A tyrosine on a strand of the chaperone NapD from Marinobacterium lay near the middle of this binding site, among hydrophobic side chains bordered by glutamates and a lysine. The binder was a helical miniprotein of 80 residues.

Target sequence: MDERLHIASLIVYLRTRHLAGFRRWVTGFGNLEIAMESPEGKLVLVAELPSHGAINALLEQLQERPGVLNAVLVYHEELDASRCEEPLPQPATATDVVRIAGES

Starting binder: STLREVIRELGVNIALLYIEVGEEEGEELAIEVAEEFEKRLKKLDKKHPEKLEELKEKHPEIVKSIIEEIERIRKERESN

Predicted complex (target, then binder):
């Protein structure tokens, strides 16, 4: 029950000739998805990984892929895996929620 | 929607903002903006709300979605 889930969002800039091979490579992971593609070769990836080390390893693998010009981690959140299926309440129009971010 | 789904959507929206800035102002500037975005957005709203309004004007739908999803995640974390 102490399993941690790391959700990471990444951008990959890829030469378009390599798109088909890249897509096939991504399908080899059960925990990595292409959320957006552009015809210019800009891709948004979402990964769910067990650790910081796994995120770093993914970044290294991406940088080494044929045709990858750049790979950037732009968002990372760590959460308890037991909480990831919890429904969230409807959003409230609460400026106070944003202000609470600086409390701890 | 679930916490996982909200976090995934937030990350995608941040990445889309990063890409849009790069298309308009250059990839190097976009990288700098994205690297500071998460940390500065939280601080910016608290200290300098006028700069957040500037971002909303340039990228209204993406920024609005990011703010709403951050609020939903924080509310869930504090209630439980």
């Amino acid at each position: 029950m102490d399993e941690r889930l790391h959700i990471a969002s990444l951008i990959v800039y890829l030469r378009t000739r390599h798109l088909a091979g890249f897509r096939r490579w991504v399908t080899g992971f059960g925990n990595l998805e292409i959320a957006m593609e552009s015809p210019e070769g800009k891709l948004v990836l979402v990964a769910e990984l067990p650790s910081h080390g796994a995120i770093n390893a993914l970044l290294e693998q991406l940088q080494e892929r044929p045709g990858v010009l750049n790979a950037v981690l732009v968002y990372h959140e760590e959460l308890d895996a037991s909480r990831c299926e919890e429904p969230l309440p409807q959003p409230a129009t609460a400026t106070d929620v944003v202000r609470i971010a600086g409390e701890s | 929607s679930t916490l996982r789904e909200v976090i995934r959507e937030l990350g995608v929206n941040i990445a889309l903002l990063y890409i849009e800035v790069g298309e308009e102002e250059g990839e190097e500037l976009a990288i700098e903006v994205a690297e500071e975005f998460e940390k500065r957005l939280k601080k910016l709203d608290k200290k300098h709300p006028e700069k957040l309004e500037e971002l909303k004007e340039k990228h209204p739908e993406i920024v609005k979605s990011i703010i709403e999803e951050i609020e939903r995640i924080r509310k869930e974390r504090e209630s439980n």

All structures and outcomes here were computed, and none was confirmed by experiment.

The binder's first helix initially lay across the target's strands, with Leu10 and Ile14 against that tyrosine, Tyr75. The binder's N-terminus ran along a target loop, and its fourth helix sat nearby. Each step mutated the best design so far, called the incumbent, and all mutations refer to the binder.

## Step 1: positions 8, 19 and 80

Carrying p.Arg8Gln, p.Ile19Lys and p.Asn80His, the binder was predicted to bind far worse than the incumbent. It could not be placed reliably on the target. Binder Arg8 had formed salt bridges with target Glu33 and Glu48, which neutral glutamine cannot do. Binder Ile19 had rested on target Ile11 and Lys42, where another lysine might be repelled, while binder Asn80 had been peripheral. Either of the first two mutations could have contributed.

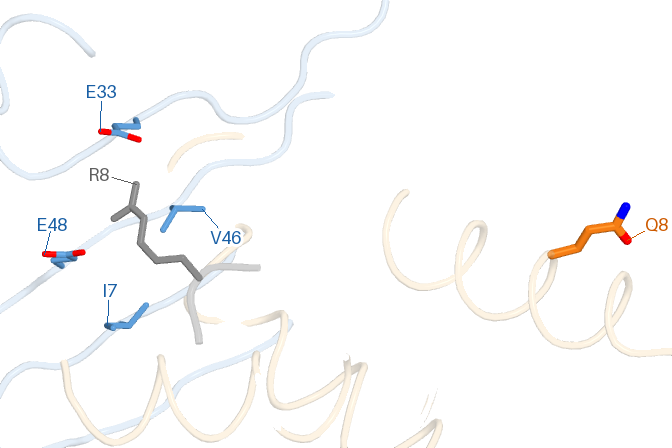
The p.Arg8Gln variant is overlaid on the earlier pose near target Ile7, Glu33, Val46 and Glu48, with the old side chain gray, the new one orange and target residues blue. Dashes in these pictures mark polar contacts in a single prediction; the text counts only contacts that most of the models share.

## Step 2: positions 18, 72 and 76

The set p.Tyr18Arg, p.Arg72Glu and p.Glu76Ser roughly matched the incumbent in predicted binding and was not kept. Binder Arg18 lay against target Ile11 and Val74 as tyrosine had, probably through its aliphatic stem. Binder Glu72 settled on target Leu88 and Pro91, which arginine had only grazed. Binder Ser76 retained contact with target Leu88 and removed a negative charge near target Glu86. These positions seemed tolerant, although gains and losses could have cancelled.

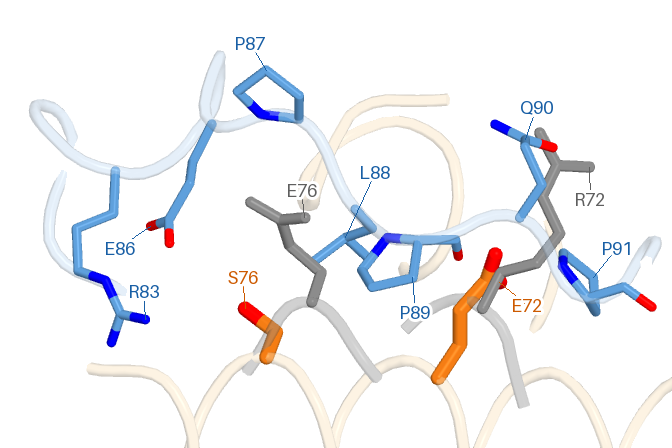
Mutations p.Glu76Ser and p.Arg72Glu are shown by target Arg83 and the loop from Glu86 to Pro91.

## Step 3: position 8

The modelled grip of the p.Arg8Val variant loosened, and no dependable pose emerged. Valine is hydrophobic enough to suit target Ile7 and Val46, which the arginine had touched, but offers nothing to target Glu33 and Glu48. This single mutation suggested that arginine's reach and charge mattered.

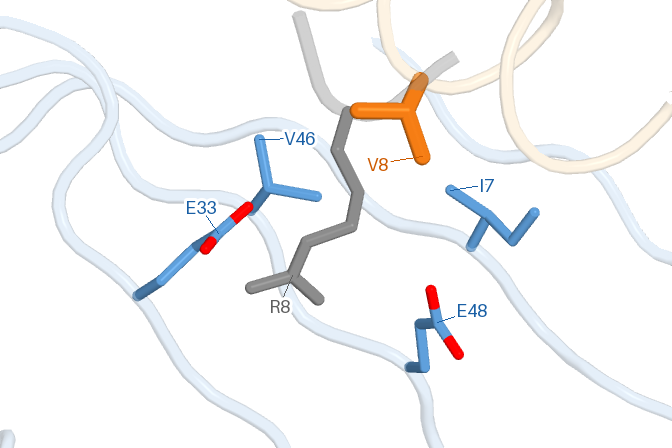
Mutation p.Arg8Val is shown with target Ile7, Glu33, Val46 and Glu48.

## Step 4: position 11

Following p.Gly11Ser, the complex was predicted to be less stable, and its arrangement was uncertain. Binder Gly11, in the first helix, had only brushed target Ser9 and Tyr75. Glycine may have let the helix approach the strands so closely that even a small side chain interfered.

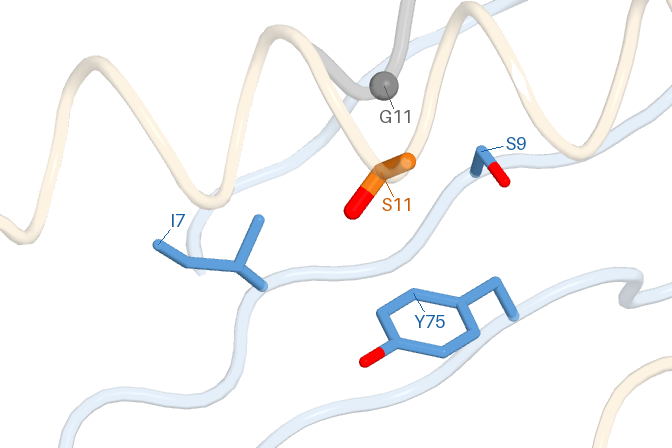
Mutation p.Gly11Ser is shown near target Ile7, Ser9 and Tyr75.

## Step 5: positions 3, 4 and 23

The binder bearing p.Leu3Phe, p.Arg4Glu and p.Glu23Pro was expected to engage the target far less tightly than the incumbent. Its position could not be resolved. Binder Leu3 had fitted against target Leu79 and Leu88, where phenylalanine would need more room. Binder Arg4 had paired with target Glu48 and Glu85, so glutamate there would turn attraction into repulsion. Proline could distort the helix and could not maintain binder Glu23's salt bridge to target Lys42. The individual costs remained unknown.

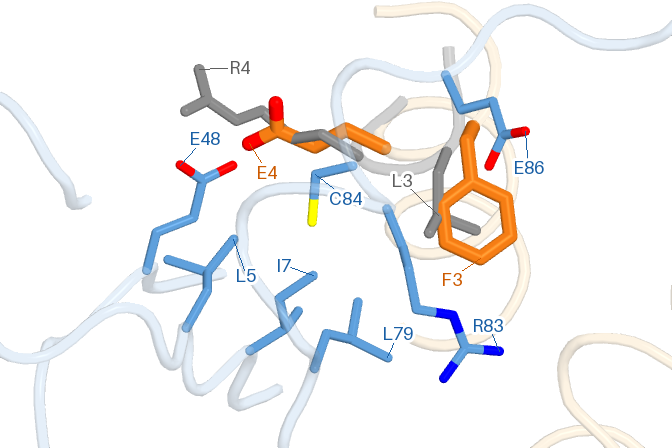
Mutations p.Arg4Glu and p.Leu3Phe are shown among target Ile7, Glu48, Leu79, Cys84 and Glu86.

## Step 6: positions 1, 15 and 16

With p.Ser1Tyr, p.Ala15Phe and p.Leu16Ile, the predicted interaction was severely undermined, leaving no credible pose. Binder Ser1 had bonded to target Leu88 through the backbone, and binder Leu16 had touched target Met36. Binder Ala15 had sat against target Ile11 and Val44. Crowding by a phenyl ring in alanine's place was a plausible cause, though it was not tested alone.

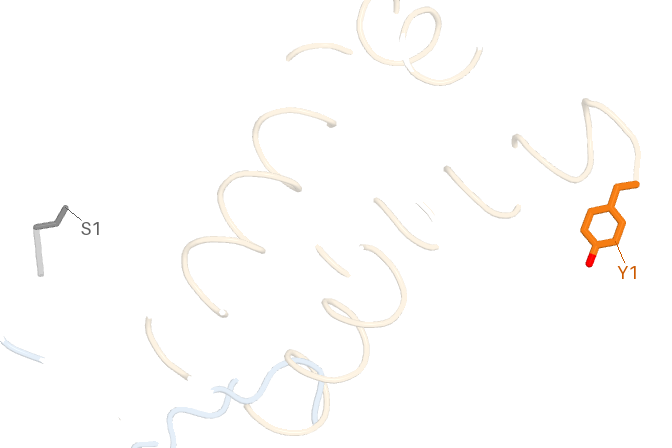
The p.Ser1Tyr variant is overlaid on the earlier pose, with no target residue near enough to draw.

## Step 7: positions 3, 8 and 23

Carrying p.Leu3Met, p.Arg8Met and p.Glu23Gln, the binder fell far below the incumbent in predicted affinity and had no trustworthy placement. Methionine might have preserved binder Leu3's hydrophobic contacts. The other mutations, however, removed the charges that had paired with target Glu33, Glu48 and Lys42. The result was consistent with a need for charge at binder position 8, without isolating it.

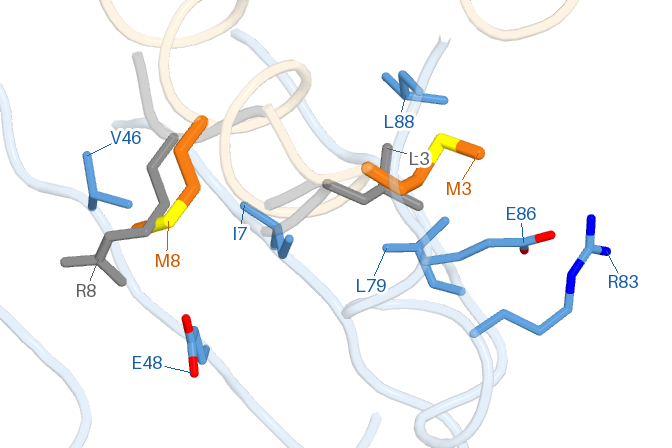
Mutations p.Leu3Met and p.Arg8Met are shown with target Ile7, Val46, Glu48, Leu79 and Leu88.

## Step 8: position 4

Mutation p.Arg4Lys stood about level with the incumbent in predicted binding and was not adopted. Lysine kept the salt bridge to target Glu48 and the backbone hydrogen bond to target Cys84. It lost the pairing with target Glu85 but added packing on target Leu5 and Ile7. Either long, positive side chain apparently suited this acidic edge.

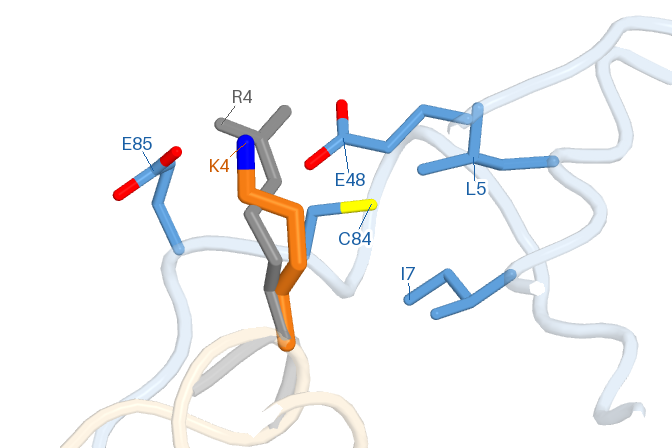
Mutation p.Arg4Lys is shown with target Leu5, Ile7, Glu48, Cys84 and Glu85.

## Step 9: position 8

The p.Arg8His variant had a weaker predicted grip on the target. Histidine still touched target Ile7 and Val46 and hydrogen-bonded to target Glu48, but the salt bridges disappeared and the binder shifted. A shorter, mostly neutral side chain seemed unable to replace arginine between the glutamates.

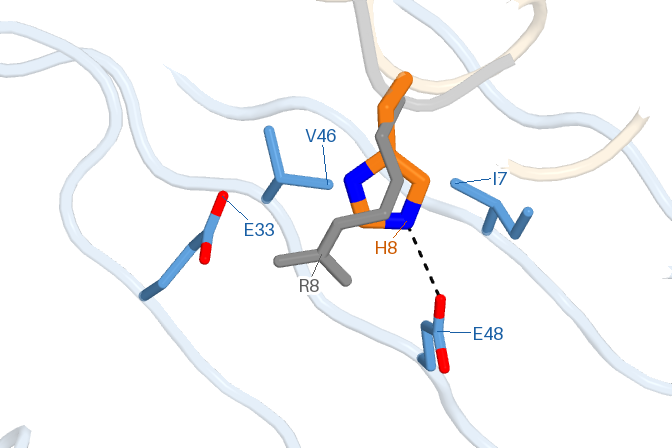
Mutation p.Arg8His is shown with target Ile7, Glu33, Val46 and Glu48.

## Step 10: positions 7, 71 and 74

Following p.Ile7Ala, p.Glu71Asn and p.Arg74Met, the modelled complex was much less stable and had no well-defined pose. Binder Ile7 had nestled among the target's Ile7, Glu77 and Leu79, whereas binder Glu71 and Arg74 had made no lasting target contact. A cavity left by alanine was the likeliest explanation, but effects from the fourth helix could not be excluded.

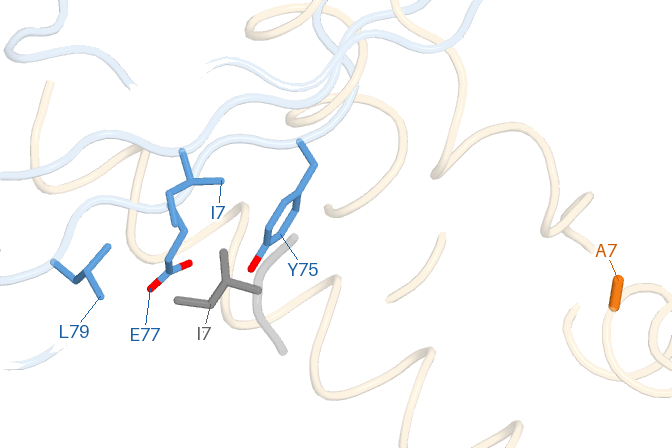
The p.Ile7Ala variant is overlaid on the earlier pose by target Ile7, Tyr75, Glu77 and Leu79.

## Step 11: position 77

The binder bearing p.Arg77Leu was predicted to engage the target more tightly and became the incumbent. Arginine, in the fourth helix, had formed a salt bridge with target Glu77. Leucine instead lay against target Leu79, and a backbone hydrogen bond to target Arg83 appeared. The pose shifted, bringing binder Leu3 onto target Arg83 and Cys84, and binder Arg72 onto target Leu88. Hydrophobic packing here seemed worth more than the lost charge pair.

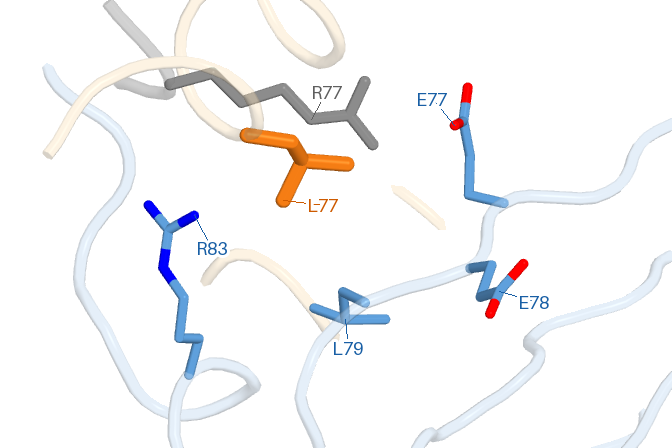
Mutation p.Arg77Leu is shown with target Glu77, Glu78, Leu79 and Arg83.

## Step 12: position 6

Due to p.Val6Trp, the predicted interaction was weakened. Tryptophan touched target Leu88 as valine had, but the binder moved. Despite new contacts elsewhere, binder Leu3 lost target Leu79 and Cys84, and binder Arg72 lost target Leu88. The large ring probably disrupted its neighbours' fit.

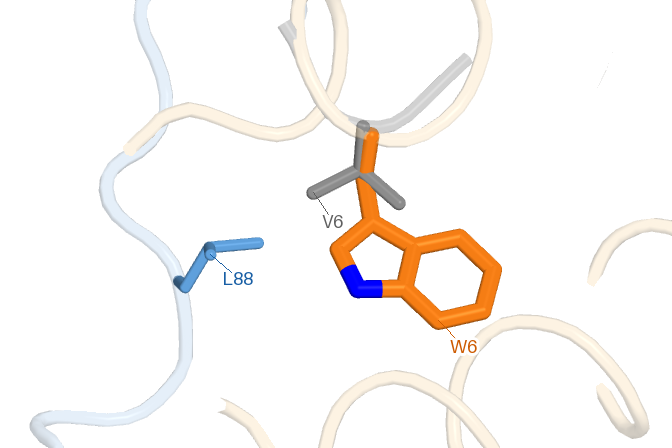
Mutation p.Val6Trp is shown beside target Leu88.

## Step 13: position 31

Carrying p.Ile31Leu, the binder was expected to bind about as well as the incumbent, which stayed in place. Isoleucine, in the second helix, had skimmed target Asn70, and leucine skimmed both that residue and target Val72. Binder Ile14 lost contact with target Val74. Exchanging similar side chains at this margin apparently mattered little.

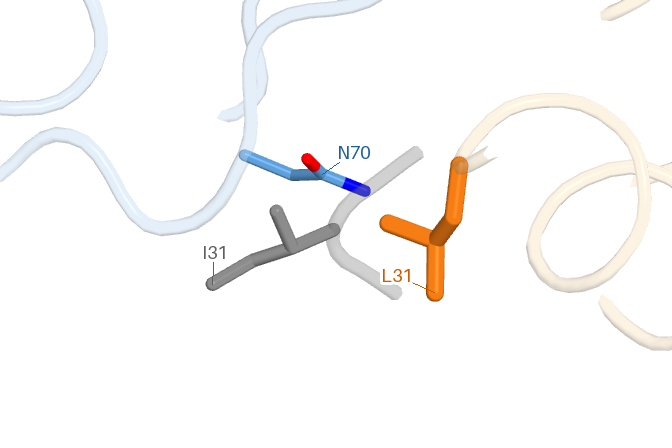
Mutation p.Ile31Leu is shown near target Asn70, with the old binder overlaid on the new pose.

## Step 14: positions 2, 18 and 35

The set p.Thr2Ser, p.Tyr18Phe and p.Glu35Lys far outperformed the incumbent in predicted binding, and all three mutations were carried forward. Binder Ser2 kept threonine's contact with target Glu85. Binder Phe18, lacking tyrosine's hydroxyl, stayed on target Val74 but left target Ile11. Binder Lys35 reached target Val72, whereas glutamate had found no steady partner.

Elsewhere, binder Glu27 and Ile31 gained packing on target Tyr13, and binder Arg4 on target Ile7. Closer seating of the second helix may have helped, but no single mutation could be credited.

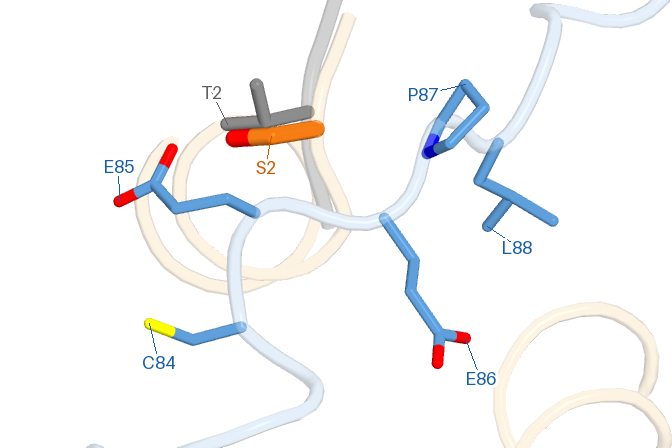
Mutation p.Thr2Ser is shown along the target segment from Cys84 to Leu88.

## Step 15: position 79

The computed grip of the p.Ser79Ala variant neither tightened nor loosened appreciably, and it was set aside. Serine's faint contact with target Arg83 vanished, as did binder Arg72's contact with target Pro91. The hydroxyl near the binder's C-terminus appeared dispensable.

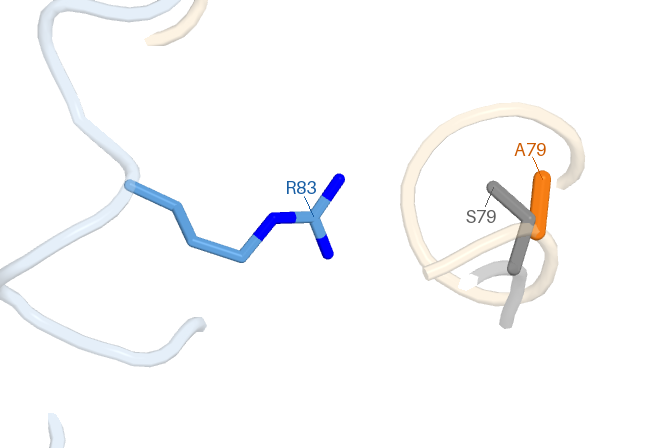
Mutation p.Ser79Ala is shown near target Arg83.

## Step 16: positions 34, 57 and 77

Following p.Ala34Tyr, p.Glu57Lys and p.Leu77Arg, the predicted stability of the complex dropped sharply. The restored binder Arg77 lost leucine's contacts with target Leu79 and Arg83 without regaining its original salt bridge. Binder Ala34 had lightly touched target Leu73 and Val74, but tyrosine found no stable contact, and binder position 57 remained off the interface. The pose shifted, separating binder Glu23 and Glu27 from target Lys42. The reversion probably contributed, and added bulk at position 34 may have done so too.

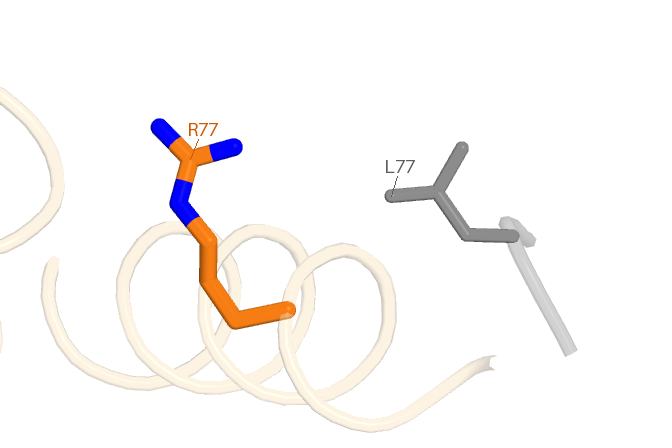
Mutation p.Leu77Arg is shown with the old binder overlaid on the new pose and no target residue within drawing range.

## Step 17: positions 6, 11 and 34

The binder bearing p.Val6Glu, p.Gly11Ala and p.Ala34Leu was modelled as engaging the target far less tightly than the incumbent. Binder Glu6 placed a charge against hydrophobic target Leu88. Binder Ala11 packed on target Tyr75 and made a backbone hydrogen bond to target Ser9, while binder Leu34 lost alanine's light contacts. The binder shifted, and its Arg4, Val12 and Glu27 left target Ile7, Val44 and Tyr13, respectively. Enlarging position 11 may again have interfered with the helix's seating, but the causes could not be separated.

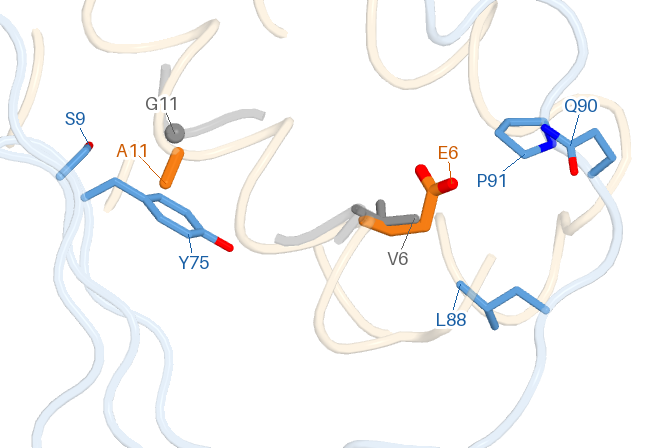
Mutations p.Gly11Ala and p.Val6Glu are shown with target Ser9, Tyr75, Leu88, Gln90 and Pro91.

## The resulting design

The best design came from step 14 and carried p.Thr2Ser, p.Tyr18Phe, p.Glu35Lys and p.Arg77Leu. Its predicted binding was far better than that of the starting binder, and its interface was modelled with confidence.

Final binder: SSLREVIRELGVNIALLFIEVGEEEGEELAIEVAKEFEKRLKKLDKKHPEKLEELKEKHPEIVKSIIEEIERIRKELESN

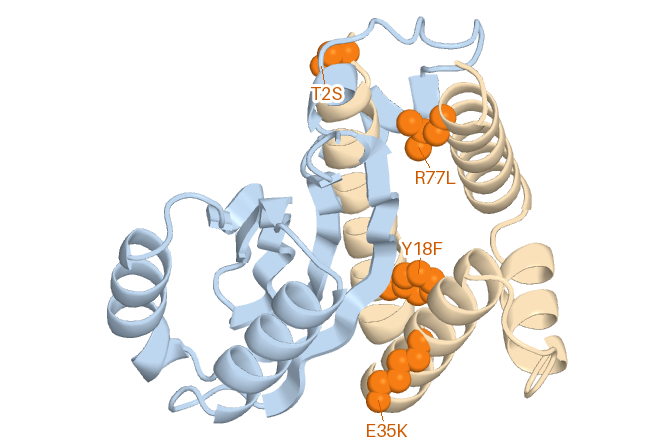
The whole final complex is shown with the target pale blue, the binder pale orange and side chains that differ from the start as orange spheres.

## What the target wanted

The predictions favored positive side chains facing the target's acidic edge: binder Arg8 between target Glu33 and Glu48, and arginine or lysine at binder position 4. Across the site, binder Glu23 and Glu27 paired with target Lys42, although neither was tested alone.

They also favored aliphatic packing around target Leu79 and Leu88, supplied by binder Leu3, Val6, Ile7 and especially Leu77, the only gain traced to a single mutation. Binder Leu10 and Ile14 covered target Tyr75, while binder Ser1, Leu3 and Arg4 made backbone hydrogen bonds along the segment from target Cys84 to Leu88. Binder Ser2, Phe18 and Lys35 were supported only as a set.

The clearest things to avoid were replacing binder Arg8 with a shorter, uncharged residue, adding a side chain at Gly11 and putting a bulky ring at Val6. On weaker evidence from combined mutations, the predictions also favored keeping binder Ala15 and Ala34 small and avoiding negative charge at position 4.